Engineering an antibody Fv against a Chroococcales helix-turn-helix protein

The target was a helix-turn-helix domain-containing protein from Chroococcales, possibly a single domain of it.

Target sequence: MPKSLTTSEPNILRPEDFDPPLKRKEPSLPGYWTLKEIATELNISFRRVGYDITGYPQKNIEPSLKAFKVGPIFLVSDENALEYIKRYRERKKS

Starting antibody: VH: EVKLLESGPGLVQPSQTLSLTCTVSGFSSTIYEDSWVRQPPGKGLEWIAAILDDDFTDYNSALKSRLSINRDTSKSQVFLKMNSLQTEDTAIYFCTRFDELDKYSYWGPGTMVTVSS VL: DIQMTQSPPSLSASLGDKVTITCQASQDVNNRVAWYQQKPGKAPRQLIRYASDLTLGTPSRFSGSGSGRDFSFSISNVASEDIASYYCLQDFLAYTFGAGTKLEIK

Folding the sequences together gives this model.
């Protein structure tokens, strides 16, 4: 169930704070989101999320999503992923 | 079964505009990318355009000023427009769709475009 | 733009040979390299994705390896149906094909 407006813990987003609710039921790795999980939440390509991690200078996209690289996989902390999802949803509404 | 099919004019004259349509059937995934790739006779493959989301398109930098890629999801169609055709634009043009969930790339059979006066 | 330098441009092999084709990216592309087979007059077919992952229906005698900038594609036990051109593709930033390698069987 999403929370709409107020929490007792300022500046920290939690999965239950989202409206509409997040689709992810179980994380692949607790504490983190994969590119696939983020892309699925936003219904956009993995590549589009990847550009926000690496940047794409020719399209004037600067890195804006911090990730850790483990081999070929990018992992995004819960905090950064939830902020990114919220930011992306708000941008699409404008 | 997923199928892609290109359609286009075949023979066109220099300076004209090329319009190609790719029709996709049997596809059910929701996260995918569409691209156009061309191959001049006897030469290698050249990627020319991609469309990821409605608002995100990507073009081969050498061709960018002459290209437009669009998509109509309600008709399951992808379009390519190329202005100011030259004879070196003669090629087989393929559409391709990459399915992020299946991790598989589907291709049409290609359509030949000959640019000649 | 990311360049993909593919070598060799052509290869001649006997049936049963092992052949290797390489691609070098002009910058780090992680594991975002695919390998395509194209038989004369046909559309390309993706054989390998993410540098080493065989696609559905790709025989196990095909293999790929590499990461970063240096990538290899190999065919073990080359067969007559392997007569084709082979292309690497990076899709890390935009899309760039290598120039291709034509495989012939002598």
């Amino acid at each position: 169930m999403p929370k709409s407006l107020t929490t007792s813990e300022p500046n920290i987003l939690r999965p239950e704070d989202f409206d509409p609710p997040l689709k992810r039921k179980e994380p692949s790795l607790p504490g983190y989101w994969t590119l696939k999980e983020i892309a699925t939440e936003l219904n956009i390509s993995f590549r589009r999320v990847g550009y926000d991690i690496t940047g794409y200078p020719q399209k004037n996209i600067e890195p804006s999503l911090k990730a850790f690289k483990v081999g070929p996989i990018f992992l995004v902390s819960d905090e950064n992923a939830l902020e990114y999802i919220k930011r992306y949803r708000e941008r699409k509404k404008s | 079964e997923v199928k892609l099919l290109e359609s286009g004019p075949g023979l066109v004259q220099p300076s004209q505009t090329l319009s190609l349509t790719c029709t996709v059937s049997g596809f059910s995934s929701t996260i995918y990318e569409d691209s156009w790739v061309r191959q001049p006779p006897g030469k290698g493959l050249e990627w020319i355009a991609a469309i990821l989301d409605d608002d995100f398109t990507d073009y081969n930098s050498a061709l960018k000023s002459r290209l437009s890629i669009n998509r109509d999801t309600s008709k399951s169609q992808v379009f390519l427009k190329m202005n100011s055709l030259q004879t070196e634009d003669t090629a087989i043009y393929f559409c391709t769709r990459f399915d992020e969930l299946d991790k598989y790339s589907y291709w049409g059979p290609g359509t030949m475009v000959t640019v000649s006066s | 733009d990311i360049q993909m330098t593919q070598s060799p441009p052509s290869l001649s092999a006997s049936l049963g040979d092992k052949v290797t084709i390489t691609c070098q990216a002009s910058q780090d592309v992680n594991n975002r390299v695919a390998w395509y087979q194209q038989k004369p007059g046909k559309a390309p077919r993706q054989l390998i994705r993410y540098a080493s992952d065989l696609t559905l229906g790709t025989p196990s005698r095909f293999s790929g390896s590499g990461s970063g900038r240096d990538f290899s594609f190999s065919i073990s036990n080359v067969a007559s149906e392997d007569i084709a051109s082979y292309y690497c593709l990076q899709d890390f930033l935009a899309y760039t094909f290598g120039a291709g390698t034509k495989l012939e069987i002598k």

Numbering runs sequentially along each chain. Antibody residues are labelled heavy or light, and unlabelled residues belong to the target. Every effect on binding described here was predicted by computation, as was every structure; none was measured.

The site ran from a target loop at Asn43 to Ser45, along a helix bearing Phe46, Arg47, Arg48 and Tyr51, into a loop containing Tyr56 and Lys59. In the starting model, Arg47 formed salt bridges with heavy Glu33 and light Asp91 and a hydrogen bond with light Tyr95. Heavy Phe56 lay against Arg48, Tyr51, Tyr56, Lys59 and Ile61.

Step 1. Changing light Ala94 to Leu, in CDR-L3, was predicted to impair binding. The alanine backbone had hydrogen-bonded to Tyr51, whereas leucine rested against Tyr56 without that bond. New contacts from heavy Ile31 and heavy Glu33 to Ser45 apparently did not compensate, and the starting design remained the current lead.

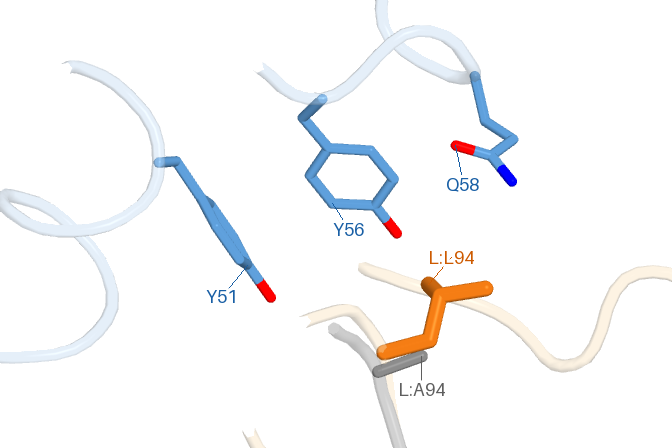
Light Ala94 to Leu near target Tyr51, Tyr56 and Gln58, with the old side chain gray, the new one orange and target residues blue. Each close-up shows one of several predicted models, with close polar atoms joined by dashes; some don't hold up in repeat predictions, and the text doesn't count them.

Step 2. Heavy Glu33 to Asp, in CDR-H1, left predicted binding about the same and was not kept. The shorter acid preserved the salt bridge to Arg47 but no longer packed against it, and light Asp91 lost its own bridge. These losses may have been offset as heavy Leu52 met Tyr51 and the light Ala94 backbone bonded to Arg47.

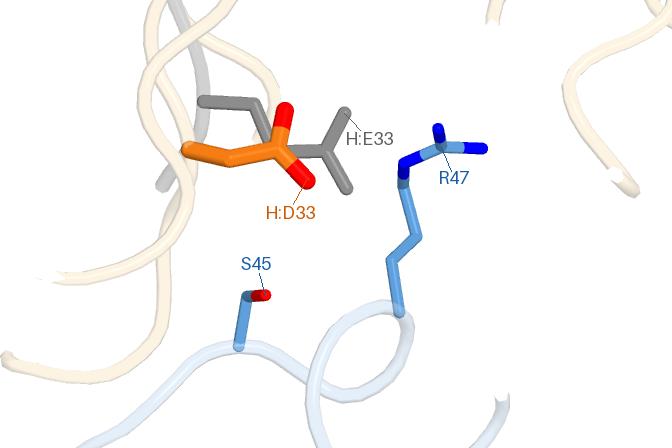
Heavy Glu33 to Asp beside target Ser45 and Arg47.

Step 3. Heavy Leu52 to Lys, in CDR-H2, was strongly disfavored by the calculation and was discarded. Leucine had lain against Arg47, but the variant could not be placed reliably on the target. Repulsion between lysine and the nearby Arg47 and Arg48 was a plausible cause.

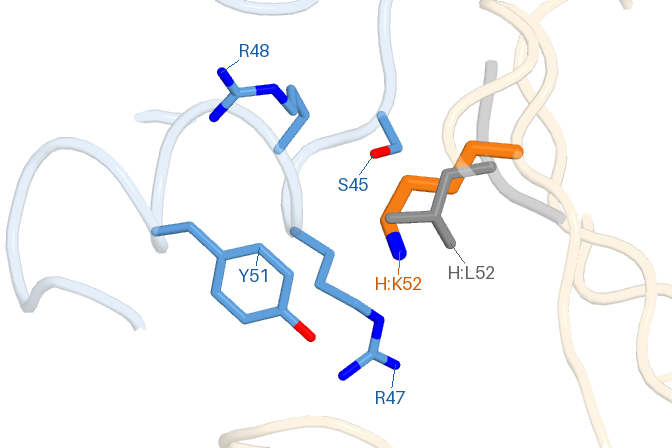
Heavy Leu52 to Lys, laid onto the earlier pose, with target Ser45, Arg47, Arg48 and Tyr51.

Step 4. Light Leu93 to Gln, in CDR-L3, was predicted to improve binding. Leucine had touched Tyr51 and Tyr56; glutamine kept the Tyr56 contact and hydrogen-bonded to the Gly55 backbone, suggesting that an amide suited this loop. Heavy Asp53 also gained a bond to the Ser45 backbone, and heavy Asp54 settled against Arg48. This variant became the current lead.

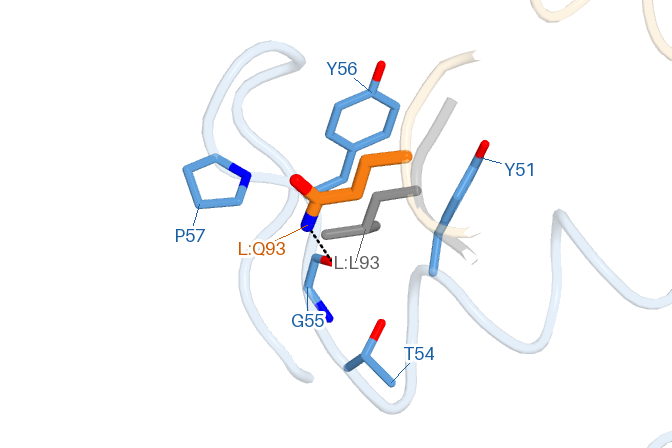
Light Leu93 to Gln with target Tyr51, Gly55 and Tyr56.

Step 5. With light Phe92 changed to Arg, in CDR-L3, the modelled interaction was essentially unchanged. The ring had rested on Thr54, while arginine only grazed Arg47, Tyr51 and Thr54. The aromatic contact therefore seemed dispensable, although phenylalanine was retained.

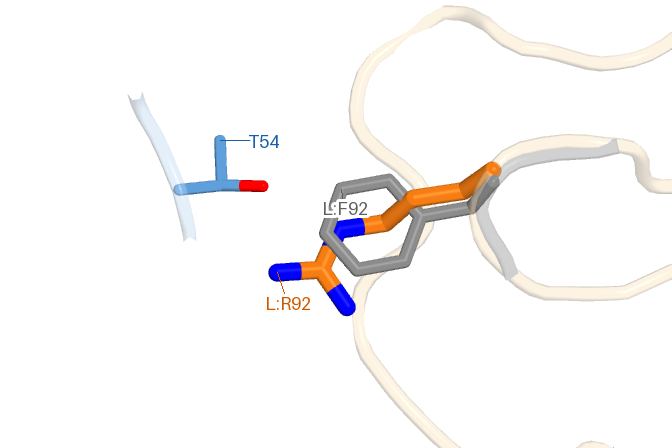
Light Phe92 to Arg beside target Thr54.

Step 6. Light Arg32 to Phe, in CDR-L1, was expected neither to help nor to hurt. It replaced a positive charge close to Arg47 with a ring packed against that residue. New contacts appeared elsewhere, including light Tyr50 with Phe46, but heavy Leu52 left Arg47 and light Asn31 left Pro72. Gains and losses may have cancelled, and the current lead stood.

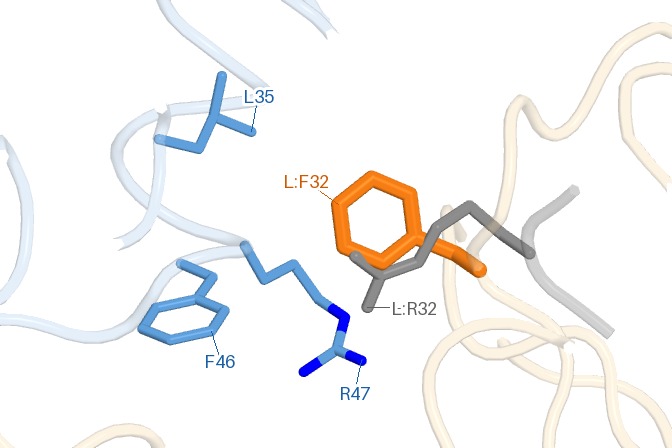
Light Arg32 to Phe with target Leu35, Phe46 and Arg47.

Step 7. Heavy Asp54 to Glu, in CDR-H2, made little difference to predicted binding. Aspartate had formed a salt bridge with Arg48 and a hydrogen bond with Tyr88. The longer glutamate kept the Tyr88 bond but paired with Lys92, apparently an even exchange of positive partners. It was not carried forward.

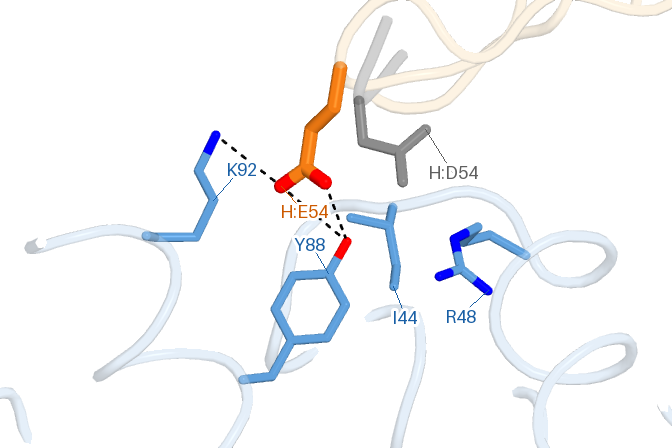
Heavy Asp54 to Glu among target Ile44, Arg48, Tyr88 and Lys92.

Step 8. Light Ala94 to Leu, now tried beside light Gln93, was again expected to hurt. Here alanine only brushed Tyr51 and Tyr56, while the leucine backbone bonded to Arg47 and Tyr51. Across the interface, however, heavy Thr30 and heavy Ile31 lost Asn43, and heavy Asp53 lost its bond to the Ser45 backbone. Those losses may have outweighed the new contacts, and alanine stayed.

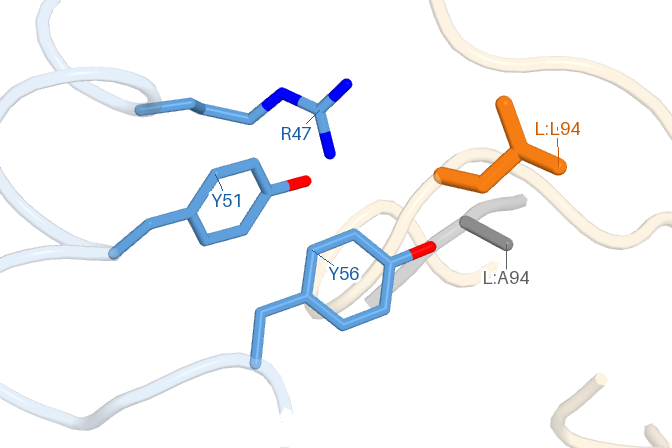
Light Ala94 to Leu with target Arg47, Tyr51 and Tyr56.

Step 9. Heavy Leu52 to Phe was predicted to destabilize the complex and was set aside. Leucine had fitted against Ser45, Arg47 and Arg48, whereas the ring met Arg47 and Tyr51. Heavy Phe56 also lost contact with target Tyr56, suggesting that the added bulk disturbed neighbouring packing.

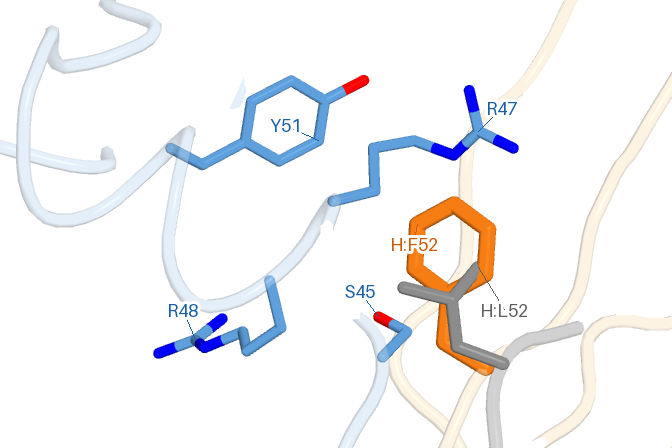
Heavy Leu52 to Phe near target Ser45, Arg47, Arg48 and Tyr51.

Step 10. Heavy Asp54 to Gly was neither favored nor disfavored by the calculation. Removing the side chain gave up the Arg48 salt bridge and Tyr88 hydrogen bond, leaving no lasting contact, while heavy Asp53 gained a bond to Ser45. The lost interactions seemed minor or replaceable, and the current lead was kept.

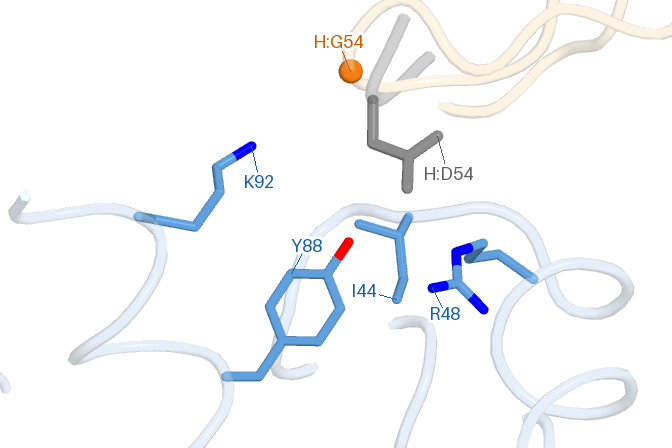
Heavy Asp54 to Gly with target Ile44, Arg48, Tyr88 and Lys92.

Step 11. When heavy Asp53 was changed to Asn, in CDR-H2, the modelled interaction got stronger. Aspartate had touched Ile44 and bonded to the Ser45 backbone; asparagine bonded to the backbones of both Asn43 and Ser45. Unlike a carboxylate, an amide can donate a hydrogen bond to a backbone carbonyl, which probably explained the gain. Although heavy Asp54 stopped packing against Arg48, this design became the current lead.

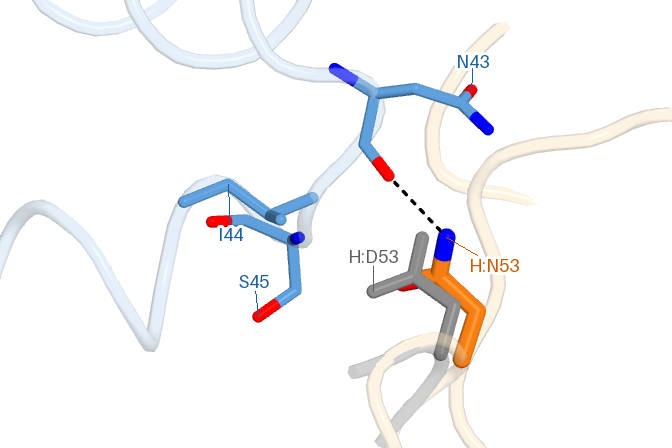
Heavy Asp53 to Asn beside target Asn43, Ile44 and Ser45.

Step 12. Heavy Ile31 to Leu, light Asn30 to Tyr and light Phe92 to Met were together predicted to impair binding. In CDR-H1, leucine added Ile44 and Phe46 to the existing Asn43 contact. In CDR-L1, tyrosine gave up a hydrogen bond to the Pro72 backbone and lay against Thr54, Lys69 and Phe74. Methionine kept the Thr54 contact and bonded through its backbone to Tyr51. These broader contacts did not explain the decline, and no single change could be blamed. All three were dropped.

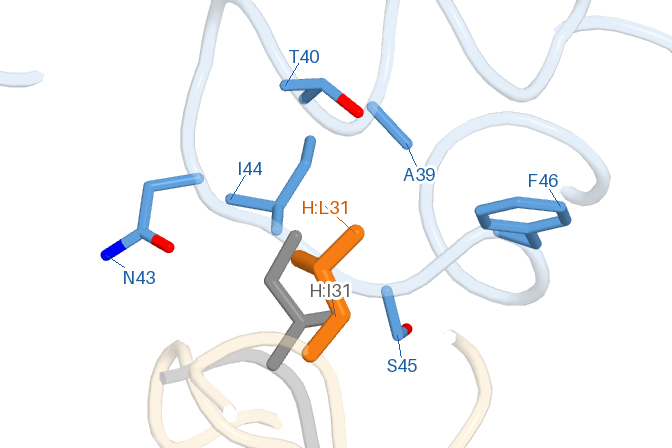
Heavy Ile31 to Leu near target Thr40, Asn43, Ile44 and Phe46.

Step 13. Heavy Leu52 to Gln, heavy Phe56 to Tyr and light Tyr95 to Ser jointly left the modelled interaction about level. Glutamine traded packing against Ser45 and Arg47 for a Ser45 hydrogen bond. The new tyrosine held Arg48, Tyr51 and Lys59 but not target Tyr56 or Ile61, and serine scarcely reached Arg47. Elsewhere, the light Asp91 salt bridge and bonds to the Ser45 and Gly55 backbones disappeared. New Arg47 contacts from light Arg32 and light Gln93 may have compensated. The set was not adopted.

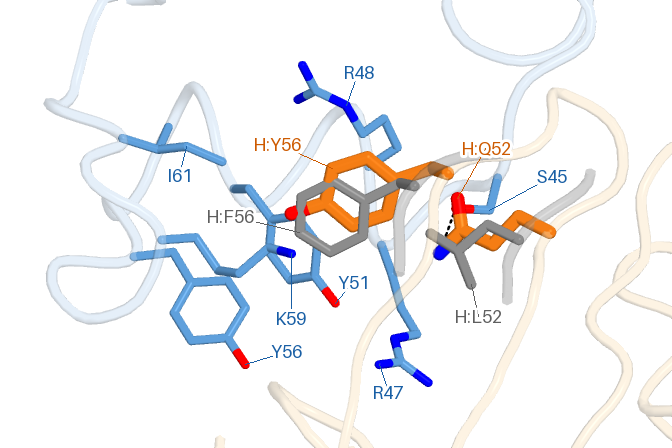
Heavy Phe56 to Tyr and heavy Leu52 to Gln with target Ser45, Arg47, Arg48, Tyr51 and Lys59.

Step 14. Heavy Glu100 to Asp, light Asn30 to Thr and light Arg32 to Asp were together predicted to stabilize the complex, and all were carried forward. In CDR-H3, glutamate had simply touched Phe46; aspartate also bonded to its backbone and met Ser45, while heavy Leu101 joined the Phe46 contact. Light Thr30 lost the Pro72 interactions and only grazed Lys69. Light Asp32 made no persistent contact, but the positive charge beside Arg47 was gone. A closer CDR-H3 fit, reduced repulsion or both may have outweighed losses that included the light Asp91 salt bridge, though no variant separated these effects.

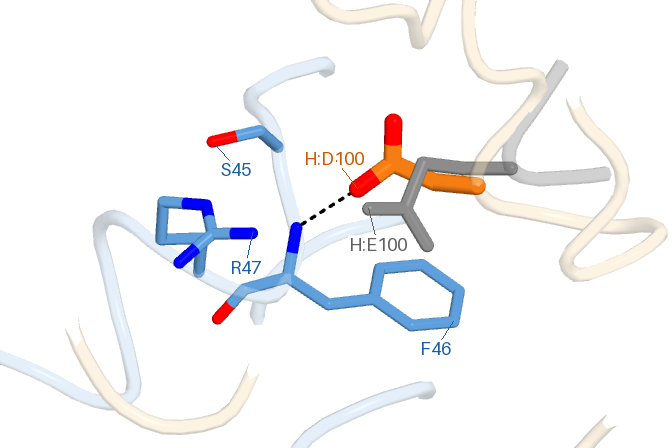
Heavy Glu100 to Asp beside target Ser45, Phe46 and Arg47.

Step 15. Heavy Asp54 to Asn was expected to hurt binding severely and was rejected. Aspartate now rested against Ile44, whereas the variant yielded no dependable binding arrangement. Loss of charge alone was an incomplete explanation, because glycine had been tolerated in step 10. The acid may have mattered more once neighbouring heavy Asp53 had become Asn, but the contacts did not establish this.

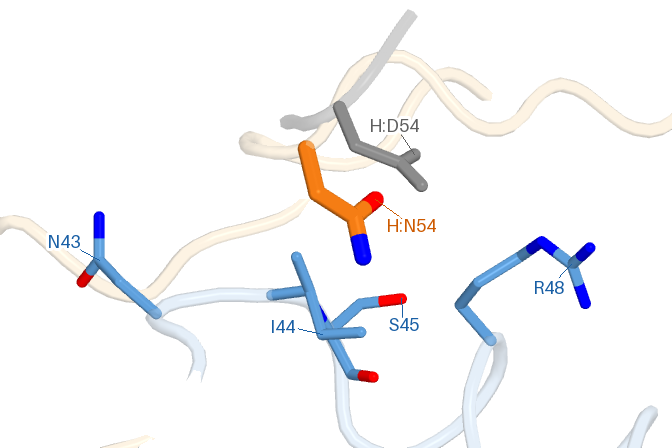
Heavy Asp54 to Asn, laid onto the earlier pose, with target Asn43, Ile44, Ser45 and Arg48.

The best design came from step 14 and carried heavy Asn53, heavy Asp100, light Thr30, light Asp32 and light Gln93. It was predicted to bind far better than the starting antibody, and its interface was modelled with confidence.

Final antibody: VH: EVKLLESGPGLVQPSQTLSLTCTVSGFSSTIYEDSWVRQPPGKGLEWIAAILNDDFTDYNSALKSRLSINRDTSKSQVFLKMNSLQTEDTAIYFCTRFDDLDKYSYWGPGTMVTVSS VL: DIQMTQSPPSLSASLGDKVTITCQASQDVTNDVAWYQQKPGKAPRQLIRYASDLTLGTPSRFSGSGSGRDFSFSISNVASEDIASYYCLQDFQAYTFGAGTKLEIK

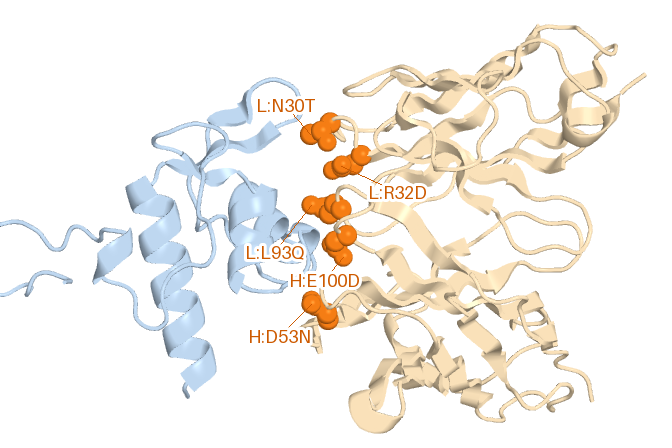
The final complex, with the target pale blue, the antibody pale orange and side chains that differ from the start as orange spheres.

Against this target, the predictions favored compact polar side chains that could reach the backbone from Asn43 to Phe46: an amide at heavy 53 and, within a combined change, aspartate at heavy 100. Around Arg47 they supported an acid at heavy 33 and leucine at heavy 52, accompanied by light Tyr95 and backbone bonds from CDR-L3. Toward Tyr51 and the following loop, the favored design used an aromatic ring at heavy 56 and glutamine at light 93. Individual salt bridges and the ring at light 92 appeared less critical. The calculations argued against lysine or phenylalanine at heavy 52, leucine in place of the small alanine at light 94, and asparagine at heavy 54 alongside heavy Asn53.